The binder covered a surface of helices and adjoining loops, rich in aromatic and aliphatic side chains, on a jacalin-type lectin domain-containing protein from Paramecium. The binder itself was a helical miniprotein of 68 residues. All structures were predicted, and every binding outcome was computed from them rather than measured.

Target sequence: MEGKYLPIGKPQGDDFDDGMIDKISRVKIQYNKQNIVAIGIFYEQRQIYKCHNFCANSLSKFYFYVWEEEFVIEKDDYLQQVSGTYDGIYITSLQFVTYNGQSMHFKASCQGESFNIENYGDTFSSCSGSFDRNGLTSLAFKLMPLNWTDIERISNKILLLSYGHHYPQKYIPQFTQYLNYPLN

Starting binder sequence: MSELEELIRLIIKARKSYPKNERVQEFLAWLEFAVENGILTIEQGQRLLRIVKRYAKWQKEKEKEKKK

In the starting model, the binder's second helix lay against target W148, S155, L159 and Y171, and the following loop hydrogen-bonded to target Y163. The third helix ran past target S162, I158, I151, Y99 and Y120 toward P145. Each candidate was built from, and compared with, the incumbent, the best design up to that point.

Per the model, R to L at position 23 with Y to M at position 55 probably impaired recognition of the target severely. Binder R23, in the second helix, and Y55, in the third, had both touched target W148, and Y55 also met N147 and I151. The candidate could not be placed reliably. Losing a guanidinium group and an aromatic ring beside the same tryptophan may have been responsible, but the two effects were not separated.

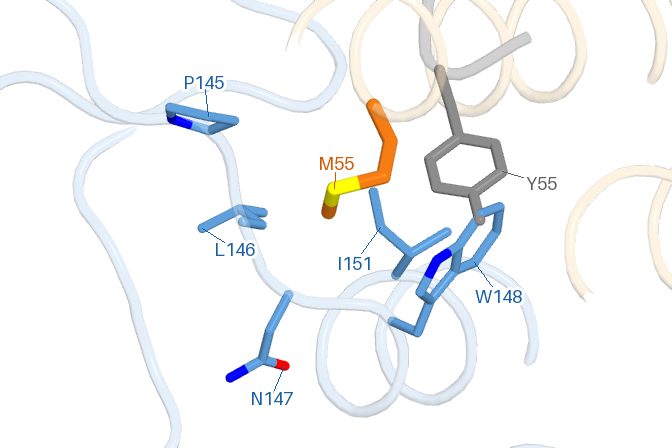
Y to M at position 55 near target N147, W148 and I151, with the old side chain gray, the new one orange and target residues blue. In every panel, a dashed line is a polar contact in that particular model; the text goes by what most predictions agree on, which may be fewer bonds.

Where R to K at position 23, A to H at position 34 and R to K at position 50 were made, predicted affinity was roughly preserved. The lysines kept the arginines' contacts, K23 with target W148 and K50 with target Y120. Binder H34 reached target Y178, whereas alanine had lacked a steady partner, and the pose shifted. These changes brought no net gain, and the incumbent stayed.

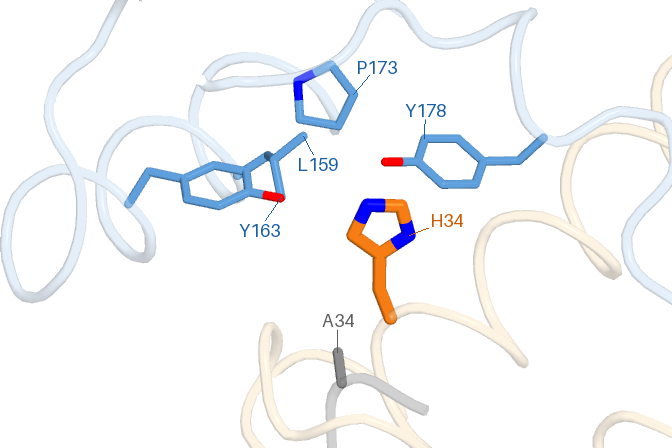
A to H at position 34, with target L159, Y163, P173 and Y178.

For R to Y at position 23, F to V at position 27 and L to I at position 40, the takeaway was that modelled binding deteriorated sharply. No dependable complex emerged. Binder F27 had rested against target W148 and S155, while L40, in the loop, only grazed I158, L159 and S162. Two neighbours of W148 had again changed together, and valine may have been too small to replace the phenyl ring.

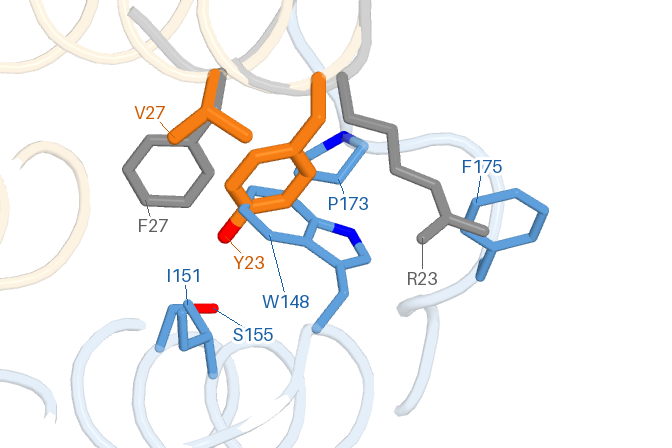
R to Y at position 23 and F to V at position 27, overlaid on the earlier pose, with target W148, I151 and S155.

The model indicated that Y to M at position 55 with W to F at position 58 probably weakened recognition greatly. The contacts of binder Y55 around target W148, and of W58 with target P145, gave way to an uncertain placement. The methionine was shared with the first candidate, which cast suspicion on the loss of the tyrosine, although that mutation was never tested alone.

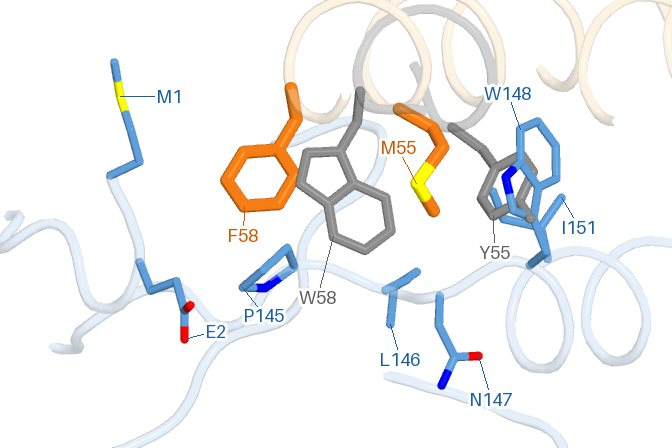
Y to M at position 55 and W to F at position 58, with target P145, N147, W148 and I151.

When L to Y at position 48 was made alone, expected affinity fell steeply. Binder L48, in the third helix, had sat against target S155 and I158, and with tyrosine the model found no convincing arrangement. A longer, rigid ring with a polar tip probably did not fit the space between the helices.

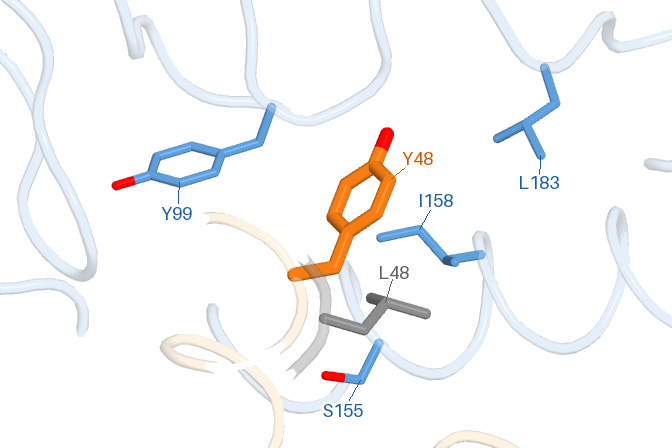
L to Y at position 48, with target Y99, S155 and I158.

With F to I at position 27, I to L at position 39 and I to V at position 51, computed binding deteriorated markedly. Binder I39 had met target Y163 through both contact and a backbone hydrogen bond, and I51 had nestled among target Y99, Y120, G121 and I151. All three replacements were hydrophobic, yet the docking became unreliable, suggesting that size and shape mattered at one or more of these sites.

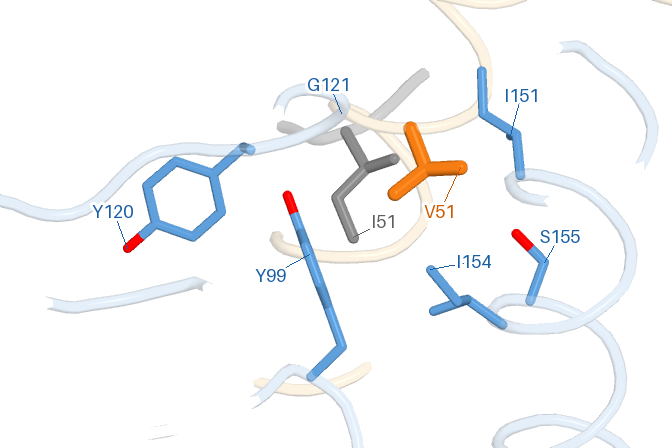
I to V at position 51, with target Y99, Y120, G121 and I151.

According to the model, F to E at position 27 with V to R at position 52 probably damaged recognition badly. The candidate had no well-defined binding mode. It put a carboxylate where the binder's phenyl ring had met target W148, and a long cation where valine had brushed target I151. Either charge could have been costly to bury against this nonpolar patch.

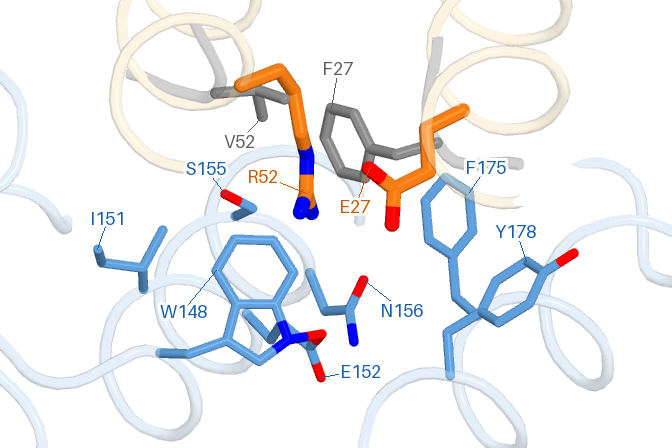
F to E at position 27 and V to R at position 52, with target W148, I151, E152 and S155.

Where R to K at position 50 was the only mutation, predicted affinity was essentially unchanged. Binder K50 leaned on target Y120 as arginine had, so either long, basic side chain appeared adequate. The incumbent was retained.

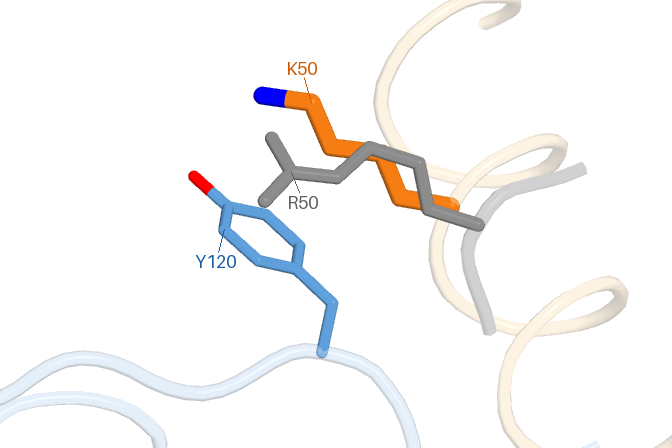
R to K at position 50, beside target Y120.

The result for R to G at position 23 was a large drop in modelled binding, with no trustworthy complex. Glycine removed the side chain that had lain against target W148 and may also have destabilised the binder's second helix. Since lysine had been tolerated, whereas leucine and tyrosine appeared only in much weaker candidates, a long cation beside the indole ring seemed to be preferred.

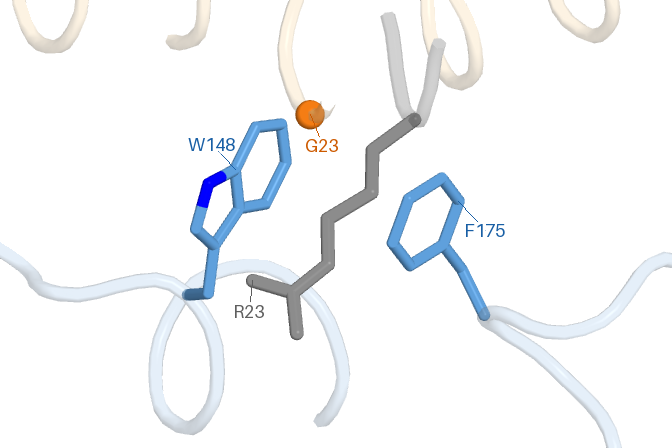
R to G at position 23, with target W148 and F175.

Per the model, F to L at position 27, R to M at position 47 and R to E at position 54 together probably impaired recognition heavily. The binder's position could no longer be resolved. Binder R47 had hydrogen-bonded to the backbone of target Y99, and R54 had formed a salt bridge with target D122. Glutamate would be expected to repel that aspartate, but the loss of F27 was another possible cause.

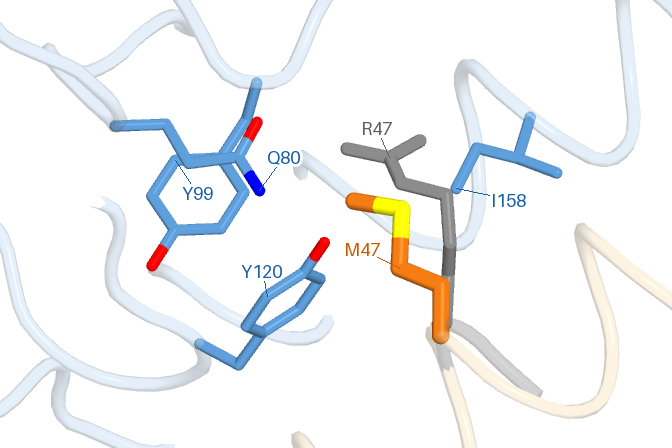
R to M at position 47, overlaid on the earlier pose, with target Q80, Y99, Y120 and I158.

Where I to R at position 12, R to K at position 23 and R to K at position 50 were combined, predicted affinity climbed. Binder I12, in the first helix, had made no consistent contact, but R12 reached target L183 and N184 at the C terminus. The lysines kept their partners. The pose shifted, with binder R15 now hydrogen-bonding to the backbone of target Y181 and binder E26 meeting target F175 and T176. Both lysines had appeared earlier without benefit, so R12 was the likeliest contributor, perhaps because its length and charge suited the chain end. This candidate became the incumbent.

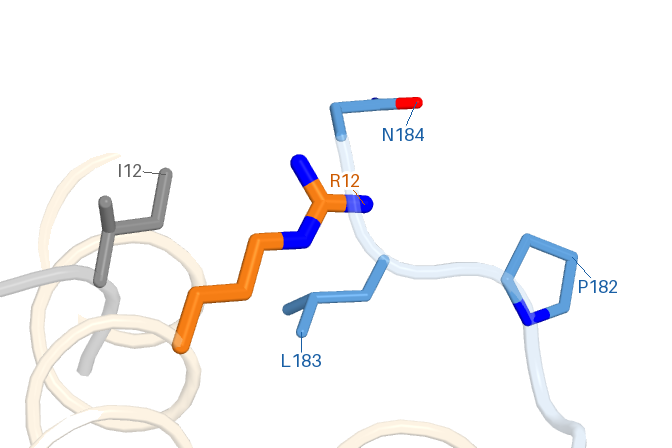
I to R at position 12, with target P182, L183 and N184.

For E to Y at position 26, R to Q at position 47 and I to D at position 51, the computed verdict was that binding deteriorated greatly. Binder Y26 kept target T176 and L179 but lost F175, and Q47 exchanged the hydrogen bond to target Y99 for contact with Y120. D51 hydrogen-bonded to the backbone of target G121 but gave up Y99, Y120 and I151, plausibly a poor trade in a hydrophobic pocket. Elsewhere, binder G38 gained a backbone hydrogen bond to target Y163, while R12 lost target L183 and F27 lost target F175.

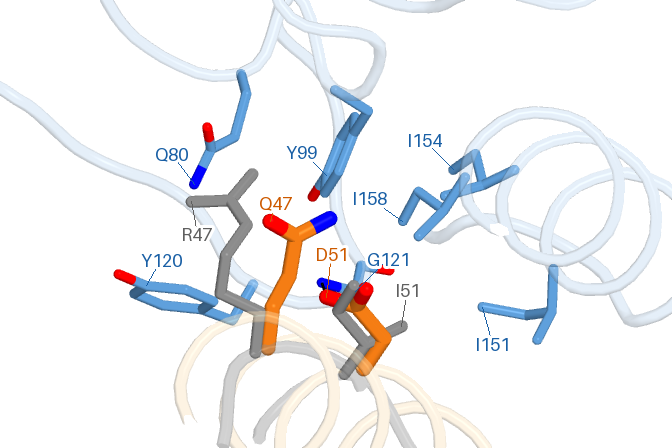
I to D at position 51 and R to Q at position 47, with target Y99, Y120, G121 and I151.

In the model, E to Y at position 32 with R to F at position 47 probably enhanced recognition. Binder Y32 extended the glutamate's contact with target Y181 to P182 and L183. F47 gave up the hydrogen bond to target Y99 and settled among Q80, Y99, Y120 and I158. Both rings presumably buried more nonpolar surface, though their contributions were not separated. Both were carried forward.

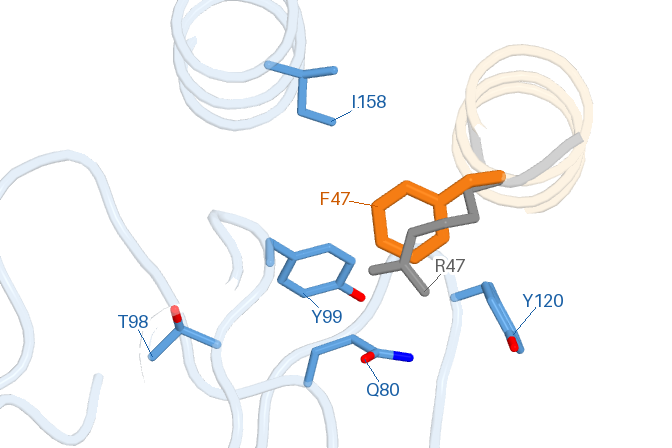
R to F at position 47, with target Q80, Y99, Y120 and I158.

When W to I at position 58 was introduced, expected affinity rose. Binder I58, late in the third helix, touched target P145 just as tryptophan had, so the contacts did not explain the gain. The mutation joined the incumbent.

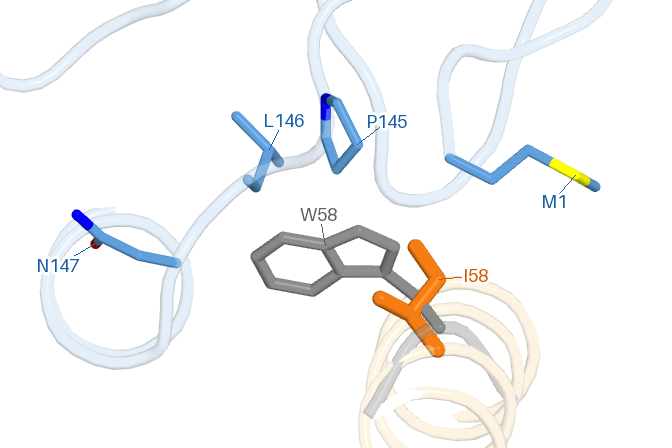
W to I at position 58, with target P145, L146 and N147.

With R to I at position 15, A to W at position 29 and F to I at position 33, modelled binding held about steady. Binder I15 lost the arginine's contacts with target Y181 and L183, W29 met L183 instead of Y178, and I33 kept Y178 but not Y181. Binder R12 also left target L183 and N184, and E26 left T176. The tryptophan may have offset these losses, but the incumbent stayed.

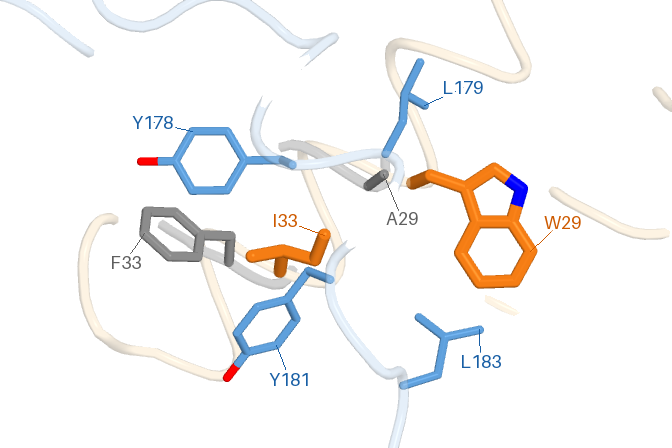
A to W at position 29 and F to I at position 33, with target Y178, Y181 and L183.

The best design overall carried R12, K23, Y32, F47, K50 and I58. Its interface was predicted with confidence, and its computed binding was far better than that of the start.

Final binder sequence: MSELEELIRLIRKARKSYPKNEKVQEFLAWLYFAVENGILTIEQGQFLLKIVKRYAKIQKEKEKEKKK

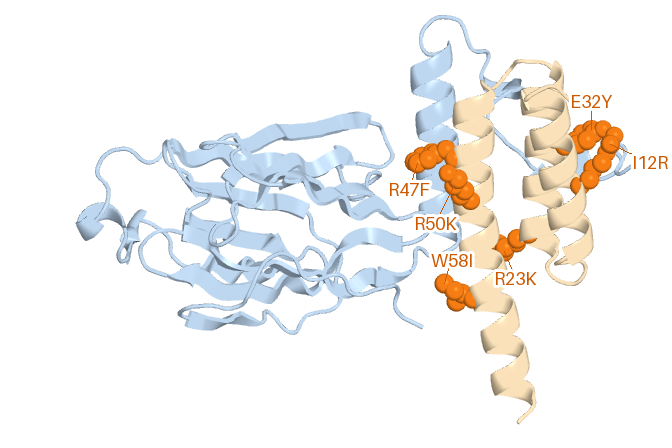
The final complex, with the target pale blue, the binder pale orange and side chains that differ from the start as orange spheres.

The predictions favored a binder with a closely fitted hydrophobic core: L48 against target S155 and I158, I51 in the pocket by target Y99 and Y120, and an aromatic F47 alongside. Around target W148 they favored arginine or lysine at binder position 23 and the rings of F27 and Y55, although neither ring was replaced alone. Lysine or arginine served at position 50, isoleucine was preferred to tryptophan at position 58, and R54 remained paired with target D122. Engaging the target's C-terminal stretch through binder R12 and Y32 accompanied predicted gains, though some contacts there appeared interchangeable. The models argued against glycine at position 23 and tyrosine at position 48. With less certainty, because these mutations came in groups, they also disfavored smaller or acidic residues at positions 27 and 51, methionine at position 55 and charge reversal at position 54.